The binder covers a patch of helices and loops on tRNA 5-hydroxyuridine methyltransferase, where arginines and lysines mingle with a few aromatic and other nonpolar side chains.

The target: MDEQLKHYLEQTLPTQQEWVLQLEEQAIRNQIPIMDSVGINFLMQLIRIKEPKRILEIGTAIGYSALRMNEAYPEADITTIERDEPRYKQALENIRIQEKQEKIHVIFDDALIAMEKLIETGEQFNFIFIDAAKGQYKRFFELANQLLADSGLIITDNVLFRGYVASSDTDNIPKRYRKMVEKLRDYNTFIMNHPNFTSSIIPIGDGVAVSEYLGGQNVEQR

The starting design, a 66-residue minibinder: SRYKNLQRLTKAFAEITGESLAFAYQYVDDVVGGVVDLDEMLAALQDEMKDEEEFQAVRELAEALQ

Backbone model:
Amino acid sequence: MDEQLKHYLEQTLPTQQEWVLQLEEQAIRNQIPIMDSVGINFLMQLIRIKEPKRILEIGTAIGYSALRMNEAYPEADITTIERDEPRYKQALENIRIQEKQEKIHVIFDDALIAMEKLIETGEQFNFIFIDAAKGQYKRFFELANQLLADSGLIITDNVLFRGYVASSDTDNIPKRYRKMVEKLRDYNTFIMNHPNFTSSIIPIGDGVAVSEYLGGQNVEQR
Amino acid sequence: SRYKNLQRLTKAFAEITGESLAFAYQYVDDVVGGVVDLDEMLAALQDEMKDEEEFQAVRELAEALQ
Repeated sequence: MDEQLKHYLEQTLPTQQEWVLQLEEQAIRNQIPIMDSVGINFLMQLIRIKEPKRILEIGTAIGYSALRMNEAYPEADITTIERDEPRYKQALENIRIQEKQEKIHVIFDDALIAMEKLIETGEQFNFIFIDAAKGQYKRFFELANQLLADSGLIITDNVLFRGYVASSDTDNIPKRYRKMVEKLRDYNTFIMNHPNFTSSIIPIGDGVAVSEYLGGQNVEQR
Repeated sequence: SRYKNLQRLTKAFAEITGESLAFAYQYVDDVVGGVVDLDEMLAALQDEMKDEEEFQAVRELAEALQ
């Protein structure tokens, strides 16, 4: 997305409440990546449309997106997973300040391990947001598929990696990123061709994939 | 501390590569978590750096994080 268009879209956003601005400033000050304002607004719009009863988030960070998702649909129960202890403690504090402990539950664990435990207990979610460890997106998607309720959505942030996935010349990709770009291309191909999902990749922020579950609803009548 | 070394490596990565601090943190965190190979990152940074003393300092920071 070009810089002028990004700035225009940012200017169209409604004035944010003070607690939102404070969390955004906290993330900048502590060098914590959070979804950009246009991206989070899109995620919140999907939640308003979907009205999901149960949300799973992979990558809590300081709790910014979990709190914004709660803002979009306060009825949702949100489970979010964070492996970094300082981030986990900061997220708990931010959630406590907003008095959202009854709706937002943070799991301190490795995401793959936590997701396997949720599968074993039979947990299901209407909306799953993948926002961590770009090299693991396919693994996260495969586990998320086992956690997804009928007609559920899987949302993956940061699937275009500044457009590097579209580079026709490998020499235009910094060497440090080439393997990551390969993994993201493989992920994007995988979700777009998945037999049980219909997906769209949207060039907002660093790219957002929206995947809707189609399979498993009726094995005989589709 | 380990987290202070992560912040120092993040800053160094951003300065060497020209990346934003937010992006650098996310990438370095993936390296520390084993998602991205540490030796591959260091090899790529070595190609981008001309000062051996600066590269060695970055390498020592990264190795301390394992």

Every structure and outcome here is computed, and none has been measured in the lab. Each round makes substitutions in the best binder so far, called the template.

## Round 1: Leu21

Problem: Leu21, in the binder's second helix, rests against target Gln31. Would L21E make predicted binding worse or better?

Solution: Far better, and this becomes the template. Glu21 keeps the contact and adds a hydrogen bond to Gln31. The pose shifts, and the binder's third helix trades its salt bridge to target Lys175 for one to Lys183 and rearranges around Lys179. An acid plausibly suits this positively charged surface.

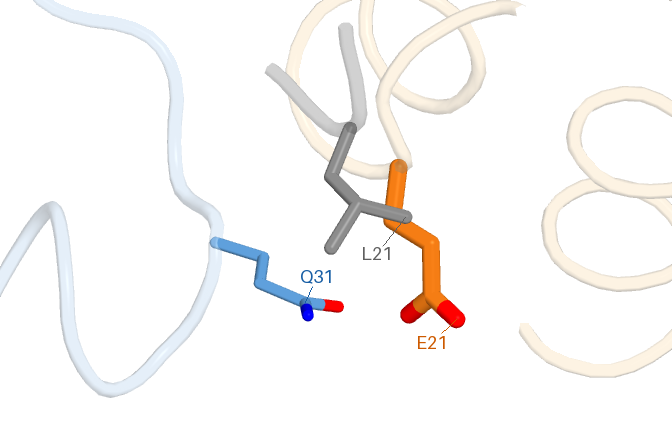
L21E beside target Gln31, with the old side chain gray, the new one orange and the target blue. In every panel, a dashed line is a polar contact in that particular model; the text goes by what most predictions agree on, which may be fewer bonds.

## Round 2: Glu19

Problem: The binder's loop residue Glu19 forms salt bridges with target Arg162 and Arg176 and a hydrogen bond with Tyr177. Is E19L expected to bind better or worse than the template?

Solution: Worse. Leu19 only grazes Arg176 and Tyr177, and the likely cost is the lost charge pairing and hydrogen bond.

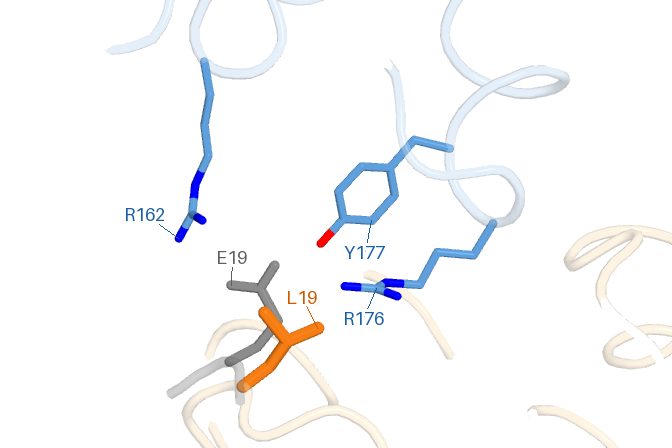
E19L with target Arg162, Arg176 and Tyr177.

## Round 3: Asp30 and Lys50

Problem: Binder Asp30, in helix 2, hydrogen-bonds to the backbone of target Ala133 and pairs with Lys134, while binder Lys50, in a loop, touches target Lys179. Is D30S+K50L predicted to be a better binder?

Solution: Yes, and both substitutions join the template. Ser30 sits against Ala133 and Lys134, bonding to the latter's backbone, and Leu50 lies against target Lys175 and Lys179. Removing a positive charge beside lysines may help, but neither change is tested alone. Glu21 loses its hydrogen bond to target Gln31.

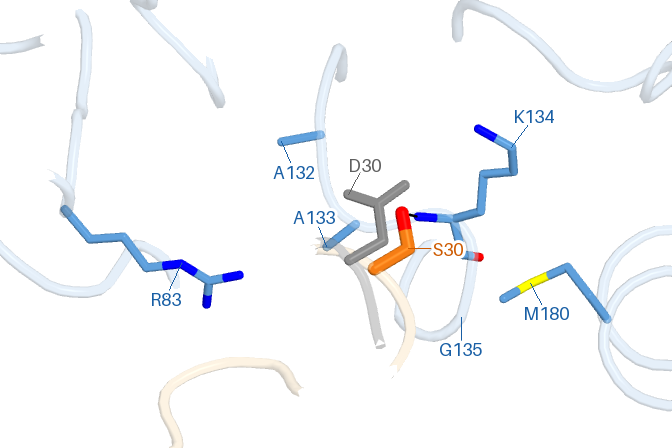
D30S with target Ala133, Lys134, Gly135 and their neighbors.

## Round 4: Ser30

Problem: Binder Ser30 now bonds to the backbone of target Lys134. Does S30T compromise modelled binding?

Solution: Yes, so serine stays. Thr30 keeps that bond and also reaches target Met180, but binder Glu48 and Leu50 lose contacts with target lysines. The extra methyl group may be awkward in a snug site.

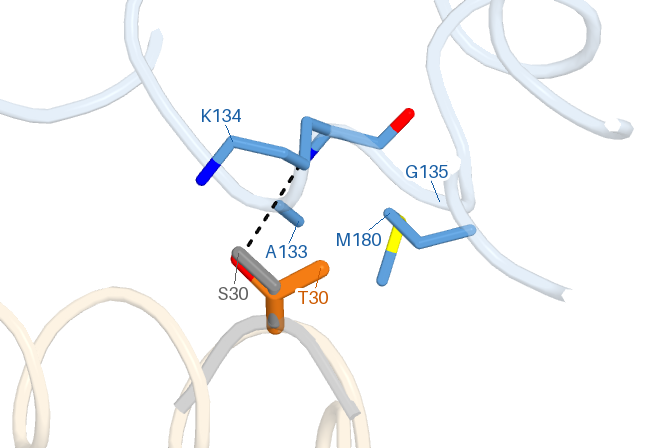
S30T with target Ala133, Lys134, Gly135 and Met180.

## Round 5: Glu48

Problem: Binder Glu48, in helix 3, touches target Lys179, bonds to the Met180 backbone and forms a salt bridge with Lys183. Is E48Y predicted to bind worse?

Solution: No, they're comparable, and the template stands. Tyr48 lies against Lys179 and Met180 and hydrogen-bonds to Lys183, perhaps offsetting the lost salt bridge.

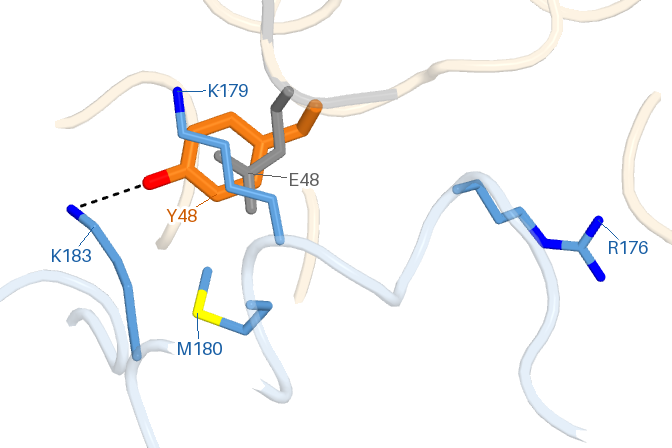
E48Y with target Arg176, Lys179, Met180 and Lys183.

## Round 6: Asp51

Problem: The binder's loop residue Asp51 leans on target Lys175. Is D51V a predicted improvement?

Solution: No, it's a step backward. Val51 touches the same lysine, so the contacts don't explain it, though losing a negative charge there could matter.

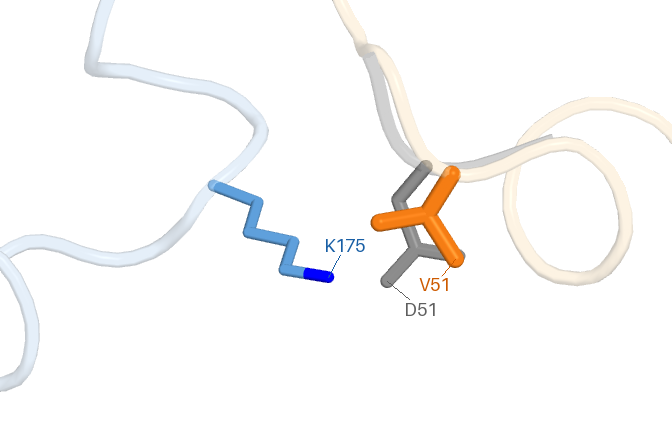
D51V beside target Lys175.

## Round 7: Arg2 and Gly33

Problem: Binder Arg2, in helix 1, pairs with target Asp84 and lies against the like-charged Arg83. The backbone of binder Gly33, in a loop, bonds to that same arginine. Would R2L+G33A weaken or strengthen computed binding?

Solution: It weakens it greatly, and no reliable pose emerges. The lost charge pair or a less flexible loop could be responsible.

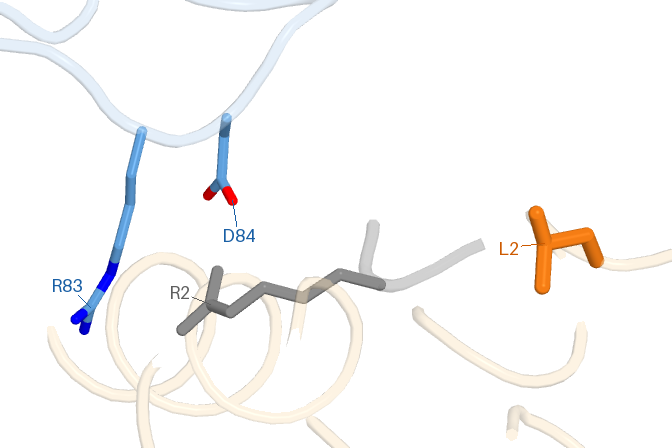
R2L laid onto the template's pose, with target Arg83 and Asp84.

## Round 8: Asp29 and Glu48

Problem: Binder Asp29, in helix 2, pairs with target Arg83, close to Asp84, and binder Glu48 pairs with target Lys183. Is D29E+E48R expected to bind better or worse?

Solution: Far worse, with no trustworthy placement. Arg48 might repel Lys183, although the longer acid at position 29 could also contribute.

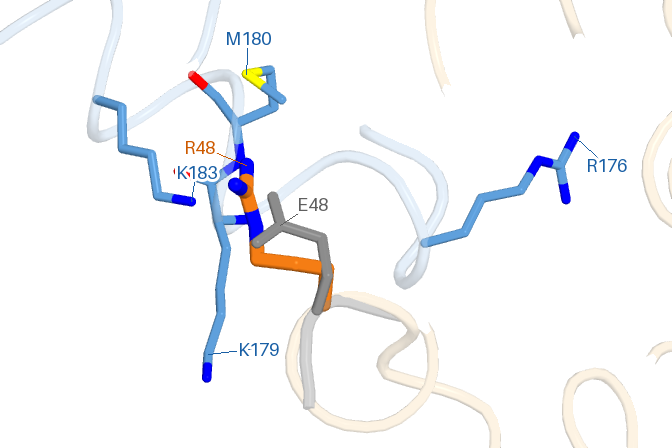
E48R laid onto the template's pose, with target Arg176, Lys179, Met180 and Lys183.

## Round 9: Glu19 and Glu21

Problem: Binder Glu19 bridges target Arg162 and Arg176, and binder Glu21 touches target Gln31. Does E19D+E21A make a better binder in the model?

Solution: No, a poorer one. Asp19 and Ala21 keep the same contacts, which leaves the drop unexplained. Shorter reach at 19 and lost charge at 21 are both candidates.

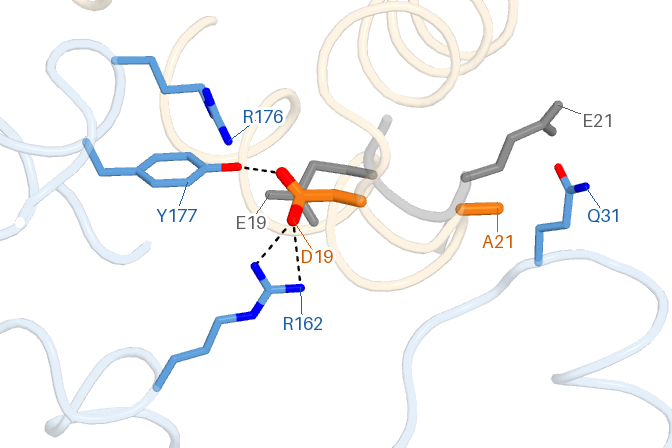
E19D+E21A with target Gln31, Arg162, Arg176 and Tyr177.

## Round 10: Glu21

Problem: Binder Glu21 still rests on target Gln31. Does E21R compromise predicted binding?

Solution: Yes, severely, and the pose becomes uncertain. Together with the leucine and alanine variants, this suggests that position 21 favors negative charge, even though its immediate partner is neutral.

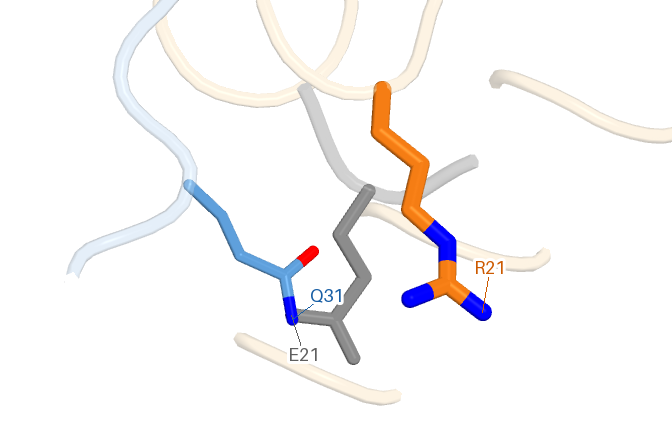
E21R laid onto the template's pose, beside target Gln31.

## Round 11: Leu50 and Glu54

Problem: Binder Leu50 touches target Lys175 and Lys179, while binder Glu54, in helix 4, pairs with target Arg176. Is modelled binding worse with L50F+E54K?

Solution: Yes, worse. Phe50 retains only Lys179, Lys54 hardly reaches Arg176, and some distant contacts disappear. Charge reversal beside an arginine is a plausible cause, but the bulkier ring may share the blame.

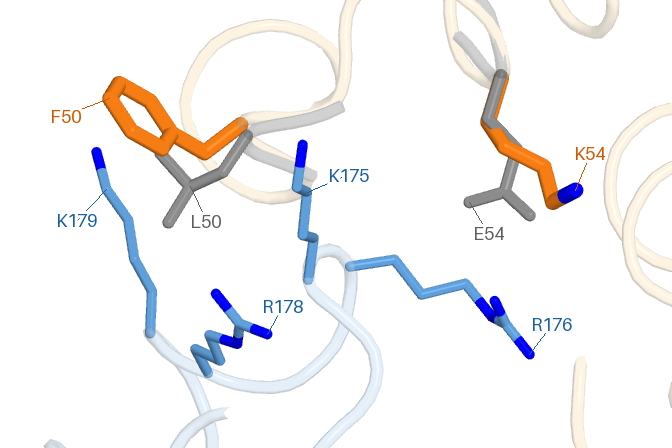
L50F+E54K with target Lys175, Arg176, Arg178 and Lys179.

## Round 12: Gly34

Problem: The binder's loop residue Gly34 just brushes target Arg83 and Asp110. Is G34S a computed improvement?

Solution: No, it's on par, and glycine stays. Ser34 adds a hydrogen bond to Asp110, which may be worth little more than the bonds to water it replaces.

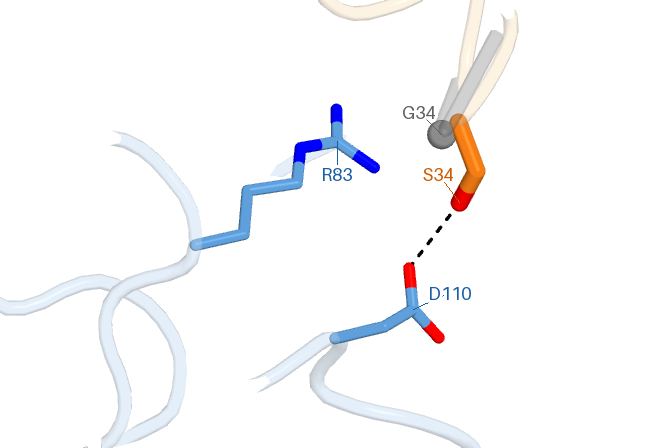
G34S with target Arg83 and Asp110.

## Round 13: Phe13 and Ser30

Problem: Binder Phe13, in helix 1, lies against target Arg176 and Tyr177, and binder Ser30 nestles against target Ala133 and Lys134. Would F13I+S30N make predicted binding worse or better?

Solution: Far worse, with no dependable pose to inspect. Losing the aromatic ring, crowding position 30, or both could account for it.

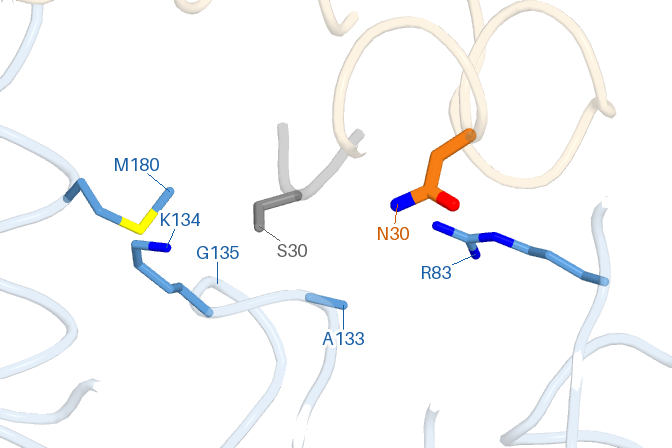
S30N laid onto the template's pose, with target Arg83, Ala133, Lys134, Gly135 and Met180.

## Round 14: Tyr27 and Asp29

Problem: In helix 2, binder Tyr27 meets target Phe161, Tyr177 and Met180 and bonds to the Arg176 backbone, while binder Asp29 pairs with target Arg83. Is Y27I+D29Y expected to bind better or worse?

Solution: Far worse, and the binder can't be placed with confidence. The pair removes both a well-embedded ring and a paired charge, and either loss might be decisive.

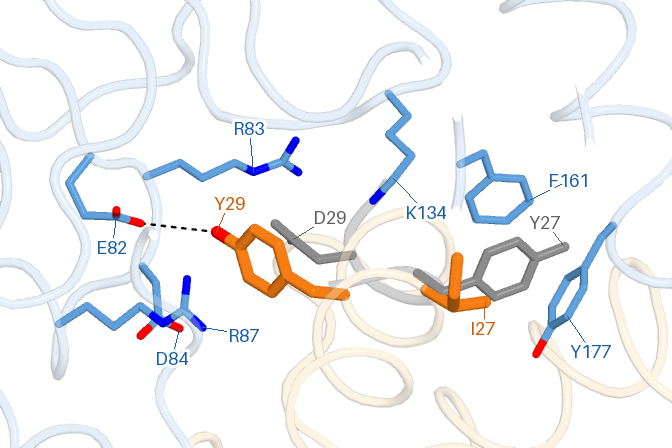
Y27I+D29Y with target residues including Arg83, Asp84, Phe161 and Tyr177.

## Round 15: Leu61

Problem: Binder Leu61, in helix 4, has no consistent contact with the target. Is L61K predicted to be the better binder?

Solution: No, they're on par, so leucine stays. Lys61 makes no lasting contact either, which probably explains the indifference.

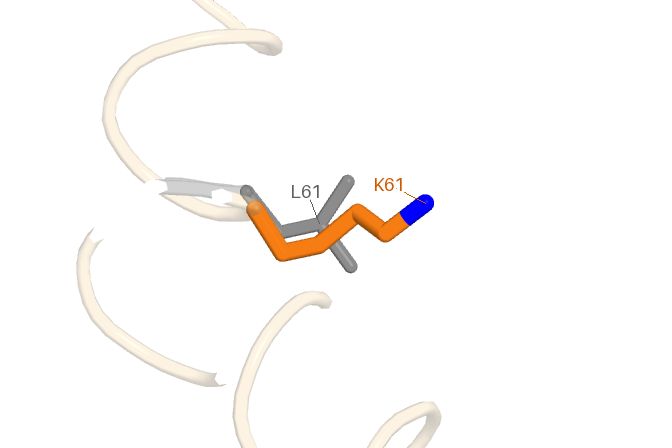
L61K, with no target residue near enough to draw.

## What the target favors

The best design is the round 3 template, L21E+D30S+K50L. It has a confidently modelled interface and is predicted to bind far better than the start.

Its sequence: SRYKNLQRLTKAFAEITGESEAFAYQYVDSVVGGVVDLDEMLAALQDEMLDEEEFQAVRELAEALQ

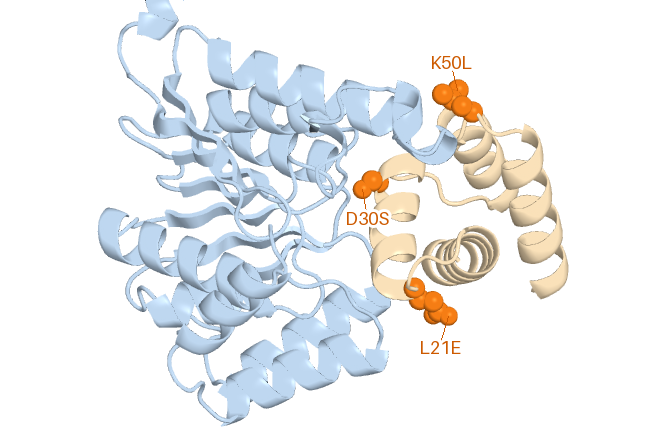
The final complex, with the target pale blue, the binder pale orange and the substituted side chains as orange spheres.

The predictions favor a binder that meets this basic surface with acids. The clearest cases are the binder's Glu19, between target Arg162 and Arg176, and its Glu21 and Asp51. Binder Asp29 and Glu54 also pair with target arginines, while binder Phe13 and Tyr27 supply aromatic contact around target Tyr177, and binder Leu50 lies along two lysines. Those five were only changed in pairs, so their individual worth is less certain.

At binder position 30, the predictions prefer a small serine to threonine, while position 48 accepts glutamate or tyrosine, and positions 34 and 61 tolerate the changes tried. They disfavor replacing the acids at 19 or 51 with hydrophobic side chains, and every variant that turns an interface acid into arginine or lysine is predicted to bind worse.